The target was the bacterial sensory rhodopsin transducer.

Target sequence: MLNRQNKLKGKNMEKHGKRIWFFPDGDRPPFGDSPLKGHESVVVLNPNKEQAVIKITFYYEDKDPVVTDEIVVEAERVCCMKTHEKKYFKEKTQPLETQYALKVESSVPVIVQYGRLDSRQTNLAYYTVMGYAED

Starting nanobody, numbered sequentially along the chain: QVQLQESGGGLVQPGGSLRLSCAASGSVDSIVLVGWYRQAPGKQREQVATITSGGSTRYADSVKGRFTISRDNAKNTVYLQMNSLKPEDTAVYYCNAVYRSEDGRYASSWGQGTQVTVSS

All structures and outcomes here were computed, not measured in an assay.

## Candidate 1: R100->Y

Following R100->Y, predicted affinity decreased relative to the starting design. The binder's R100, in CDR3, had lain against the target's K55, putting two positive charges close together. Tyrosine removed that pairing, but the variant could not be docked with confidence, so there were no new contacts to explain the loss. The starting design remained the incumbent.

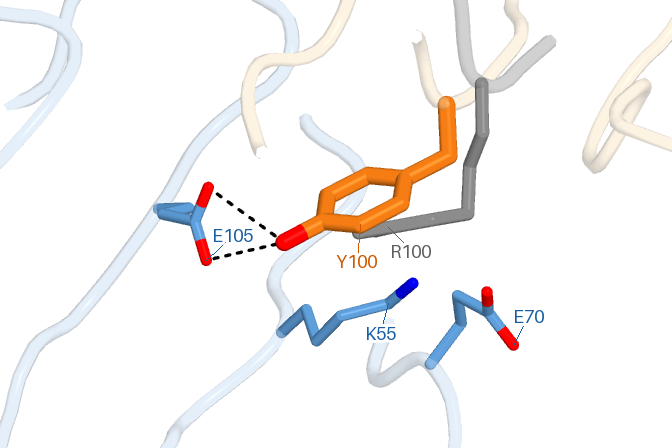
R100->Y near the target's K55, E70 and E105, with the old side chain gray, the new one orange and target residues blue. Throughout, dashed lines are the polar contacts of just the one model drawn; the discussion ignores those that don't recur across predictions.

## Candidate 2: S108->H

The bottom line on S108->H was improved predicted binding. This CDR3 serine had made no consistent contact, whereas histidine hydrogen-bonded to the backbone of the target's S107. The longer side chain presumably reached a partner that serine could not, although the binder also shifted on the target, so the gain may not have been purely local. This became the incumbent.

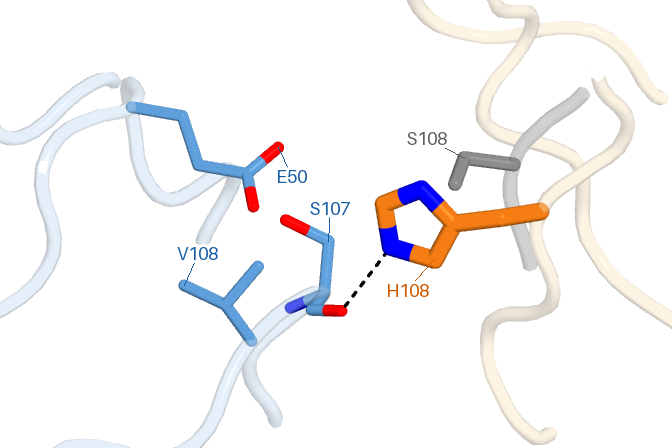
S108->H with the target's E50, S107 and V108.

## Candidate 3: Y106->T

The Y106->T variant probably bound far less strongly than the incumbent. The CDR3 tyrosine had rested on the target's V53, K55, E105, S106 and S107 and hydrogen-bonded to its E70. With threonine, no reliable binding mode emerged. A short, branched side chain likely could not cover the surface that the ring had spanned, and it was not kept.

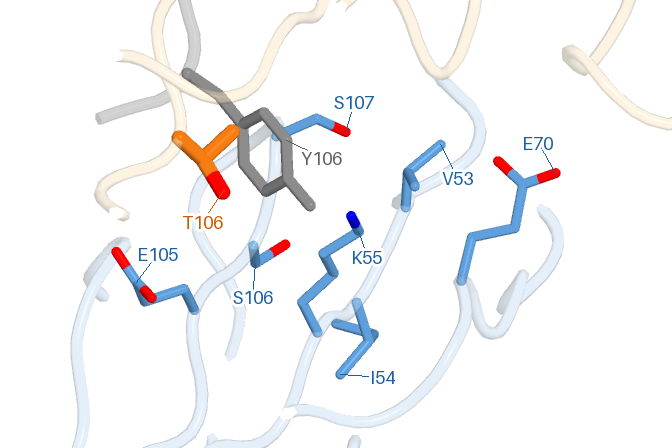
Y106->T with the target's V53, I54, K55, E70, E105, S106 and S107.

## Candidate 4: L33->M

In the prediction, the L33->M variant looked like a better binder than the incumbent. Leucine and methionine at this CDR1 position both sat against the target's V53, while elsewhere the binder's R45 and W110 gained contact with the target's L8. Flexible methionine may have let the binder settle more comfortably, but the local contacts did not show why. M33 was carried forward.

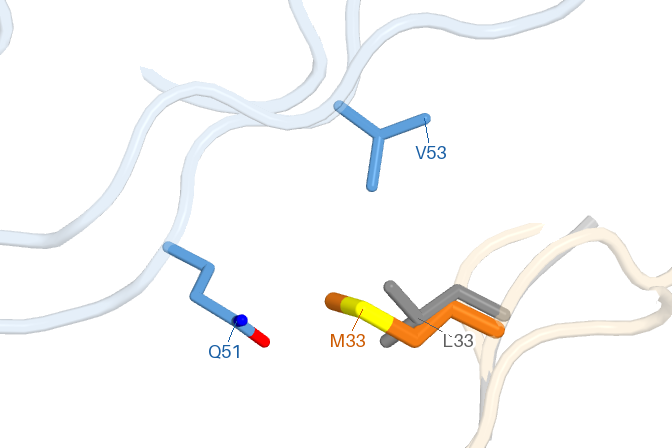
L33->M with the target's Q51 and V53.

## Candidate 5: R100->I/G104->K/R105->K

R100->I/G104->K/R105->K amounted to a large predicted downgrade to binding. In the incumbent's CDR3, R100 had formed a salt bridge with the target's E70, and the G104 backbone had hydrogen-bonded to its K55. The binder's R105 had touched the target's I20 and hydrogen-bonded to the backbone of D135.

The variant had no dependable placement and was dropped. Isoleucine could not keep the salt bridge, and lysine at 104 may have strained the loop or repelled the target's K55, but no single substitution could be blamed.

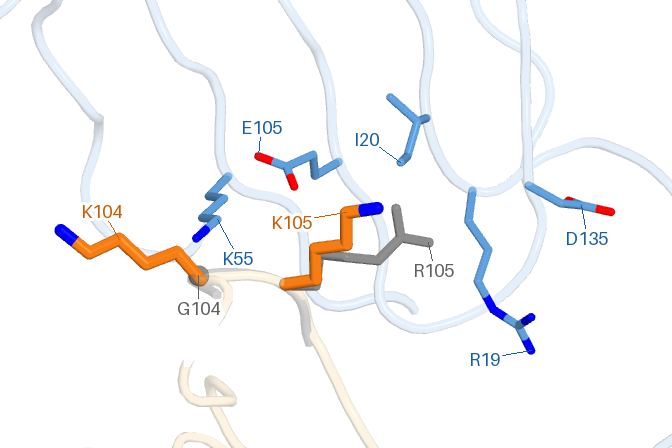
R105->K and G104->K with the target's R19, I20, K55, E105 and D135.

## Candidate 6: Y106->F

Carrying Y106->F, the binder formed a weaker modelled interaction than the incumbent did. The ring kept most of its packing but, lacking the hydroxyl, lost the hydrogen bond to the target's E70, along with contact to I54. The binder also moved: its R100 lost the salt bridge to E70, and its R45 and W110 left the target's L8. Loosening the hold on E70 plausibly caused the decline in this background, and Y106 stayed.

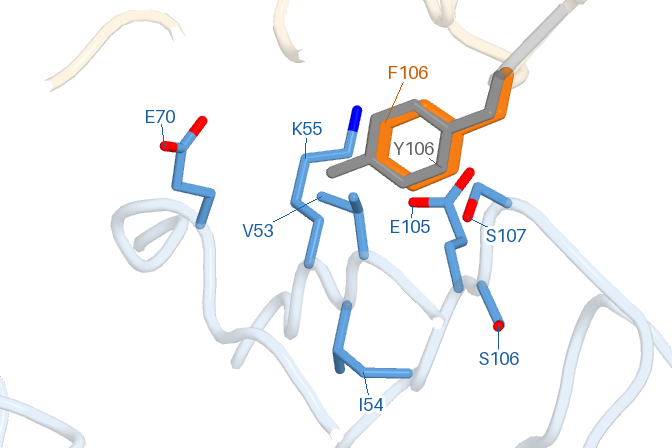
Y106->F with the target's V53, I54, K55, E70, E105, S106 and S107.

## Candidate 7: R105->M

After R105->M, predicted affinity fell below the incumbent's. Methionine preserved the contact with the target's I20 but could not donate arginine's hydrogen bond to the backbone of the target's D135. That suggested the polar, charged tip mattered as well as the aliphatic stem, and R105 was retained.

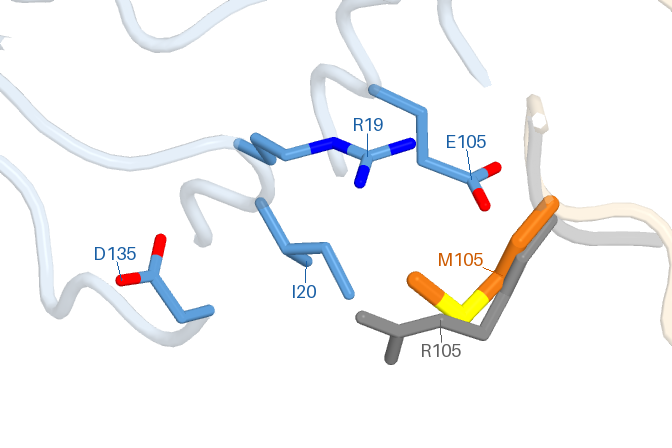
R105->M with the target's R19, I20, E105 and D135.

## Candidate 8: S53->R/V98->I/Y106->F

For S53->R/V98->I/Y106->F, the upshot was improved predicted binding. In CDR2, S53 had had no stable partner, and arginine there formed a salt bridge with the target's E70. In CDR3, I98 lay against the target's S107, as valine had. F106 again gave up the hydrogen bond to E70, and the binder's R100 exchanged its E70 salt bridge for contact with the target's K55.

Since Y106->F alone had been unfavorable, its companions evidently changed the balance. R53 taking over E70 was the natural interpretation, though its contribution was never separated from that of I98. All three entered the incumbent.

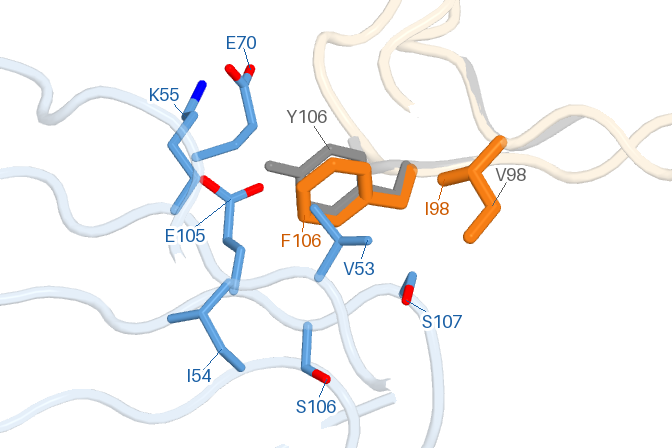
Y106->F and V98->I with the target's V53, I54, K55, E70, E105, S106 and S107.

## Candidate 9: R58->H/F106->Y/H108->D

The R58->H/F106->Y/H108->D variant probably bound much less strongly, and it could not be positioned confidently. In the incumbent, R58 of CDR2 had touched the target's Q51 and formed a salt bridge with E74, F106 had covered the patch from V53 to S107, and H108 had bonded to the target's S107 backbone. Histidine at 58 is shorter and mostly neutral, and aspartate at 108 introduced a negative charge. Either could have hurt, as could the restored hydroxyl, and none was kept.

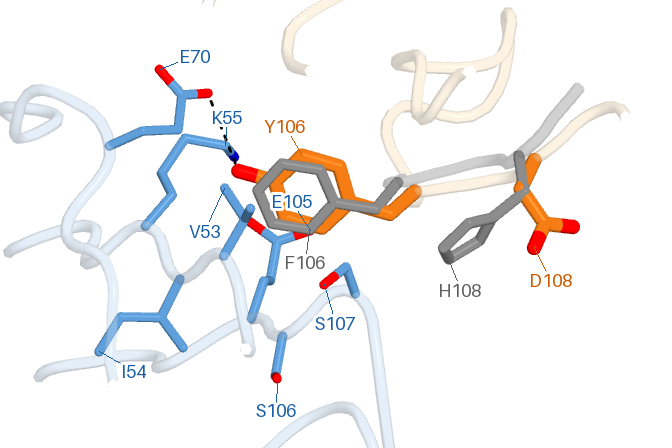
F106->Y and H108->D with the target's V53, I54, K55, E70, E105, S106 and S107.

## Candidate 10: R100->Y

The R100->Y variant looked, as modelled, like a better binder than the incumbent. R100 had been forming a salt bridge with the target's E105, but at the price of sitting beside its like-charged K55. Tyrosine packed against K55 and E70 and hydrogen-bonded to E70, while the binder's R45 and Y94 lost contact with the target's L8 and R4, respectively.

The same substitution had been unfavorable in the starting design. Perhaps, with R53 now supplying a charge for E70 and the hydroxyl at 106 gone, tyrosine had an opening it lacked before. Y100 was carried forward.

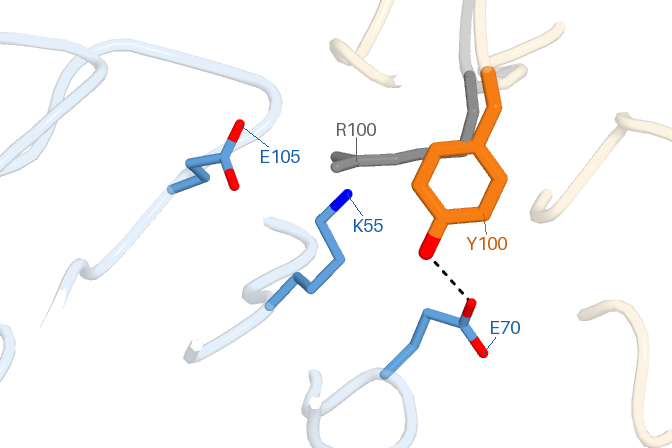
R100->Y with the target's K55, E70 and E105.

## Candidate 11: T50->Y/R58->N/F106->L

T50->Y/R58->N/F106->L was best thought of as a severe predicted downgrade. The binder's T50, in CDR2, had hydrogen-bonded to the target's Q51, R58 had paired with the target's E74, and F106 had made broad ring contacts. No trustworthy complex was obtained for the variant. Crowding at 50, lost charge at 58 and reduced coverage at 106 were all plausible but inseparable causes, and the incumbent stood.

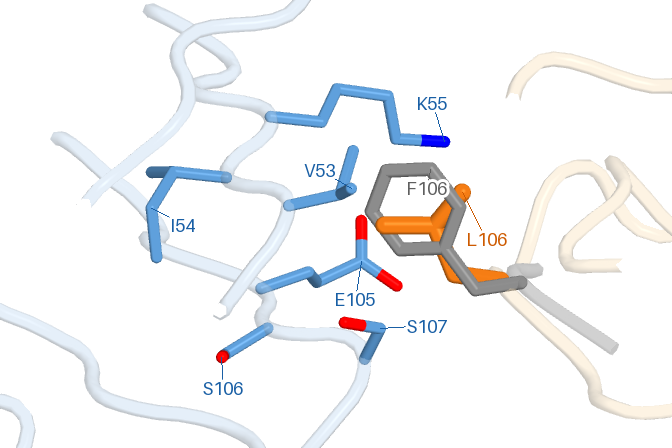
F106->L with the target's V53, I54, K55, E105, S106 and S107.

## Candidate 12: F106->Y

With F106->Y, the computed interaction was weaker than the incumbent's. The restored hydroxyl did not recover its bond to the target's E70, and the ring lost contact with I54. The binder's Y100 switched its hydrogen bond from the target's E70 to E105, and its G104 backbone let go of the target's K55. With R53 and Y100 already serving E70, the extra hydroxyl apparently only disturbed the loop. F106 stayed.

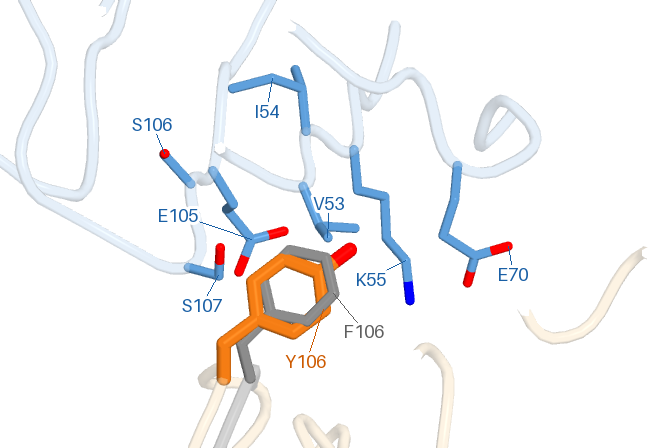
F106->Y with the target's V53, I54, K55, E70, E105, S106 and S107.

## Candidate 13: R105->Y

On making R105->Y, predicted affinity decreased against the incumbent. By now R105 only grazed the target's I20, E105 and D135, whereas tyrosine packed against I20, so the contacts did not readily explain the decline. As with methionine, the positive charge was lost, which may have mattered near those two acidic residues. The arginine was kept.

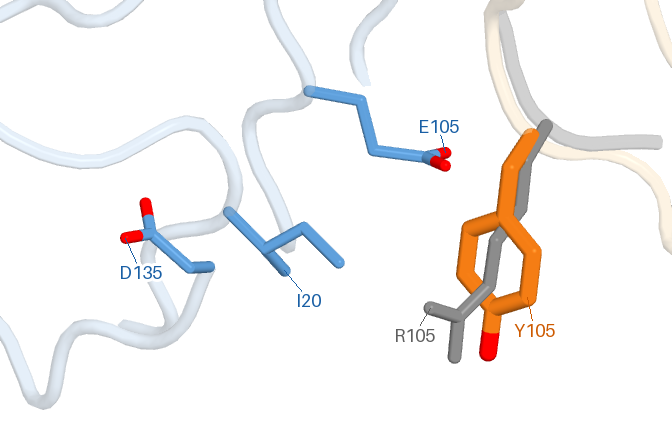
R105->Y with the target's I20, E105 and D135.

## Candidate 14: R58->Q

The bottom line on R58->Q was far poorer predicted binding. Glutamine still lay against the target's Q51 and E74, but the salt bridge to E74 was gone. Such a large loss despite continued packing pointed to the charge as the essential feature, consistent with the earlier combinations that had replaced R58. The incumbent was unchanged.

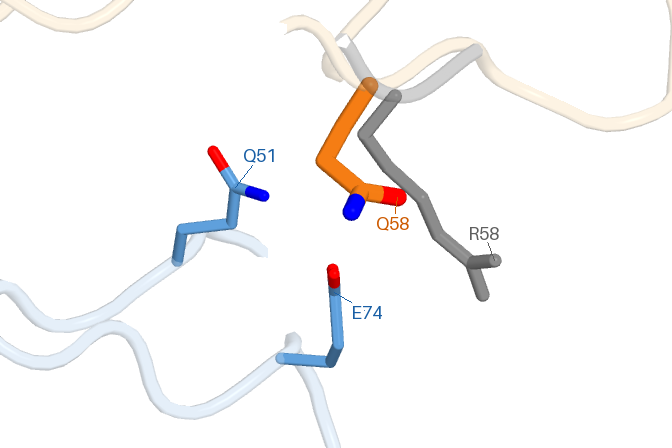
R58->Q with the target's Q51 and E74.

## Candidate 15: H108->D

The H108->D variant probably bound far less strongly and was not adopted. Aspartate made no lasting contact where histidine had bonded to the backbone of the target's S107. The binder's Q47 also lost its hydrogen bond to the target's Q51 backbone, and a new contact between the binder's R45 and the target's K11 did not compensate. A carboxylate cannot donate a hydrogen bond and may have been unwelcome on this rather acidic surface.

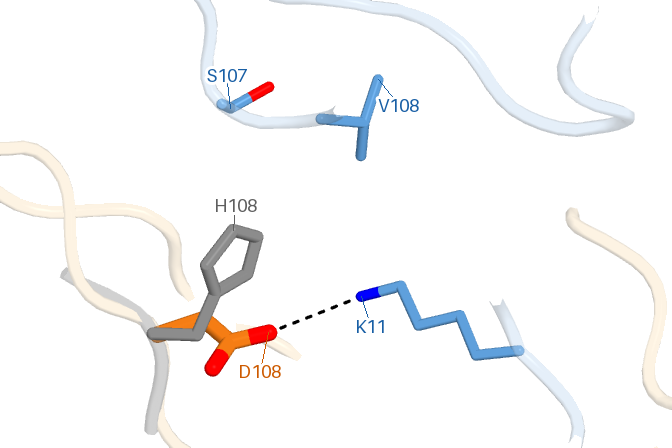
H108->D with the target's K11, S107 and V108.

## What the predictions favored

The best design was candidate 10, carrying L33->M/S53->R/V98->I/R100->Y/Y106->F/S108->H. It had a confidently modelled interface and was predicted to bind far better than the start.

Final sequence: QVQLQESGGGLVQPGGSLRLSCAASGSVDSIVMVGWYRQAPGKQREQVATITRGGSTRYADSVKGRFTISRDNAKNTVYLQMNSLKPEDTAVYYCNAIYYSEDGRFAHSWGQGTQVTVSS

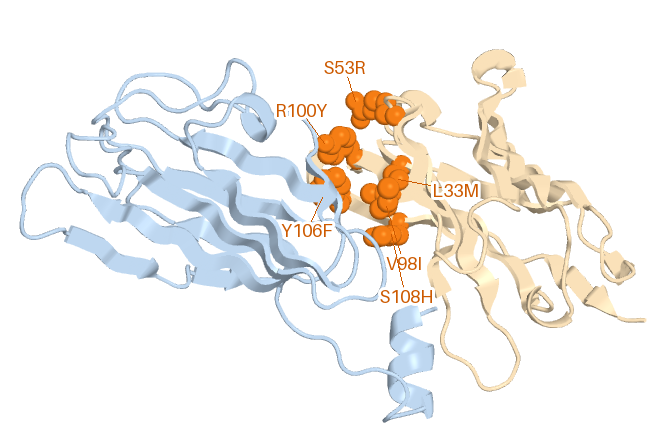
The final complex, with the target pale blue, the binder pale orange and side chains that differ from the start as orange spheres.

The predictions favored an aromatic ring at binder position 106, spread over the target's V53, I54, K55 and E105 to S107, with methionine at 33 also against V53. They favored arginine at 58 for the target's E74, and a well-partnered E70. In the best design, R53 and Y100 served E70, and in that setting phenylalanine beat tyrosine at 106; in earlier backgrounds, neither Y100 nor F106 had helped alone.

Histidine at 108 suited the target's S107 backbone, and arginine was preferred at 105 despite its faint contacts. The binder's Y37, Q47 and T50 held the target's E50 and Q51, its V32 and I98 touched E70 and S107, and its G104 backbone bonded to K55, though none of these was tested alone. The predictions argued against a small residue at 106, a neutral one at 58 or 105, and an acid at 108.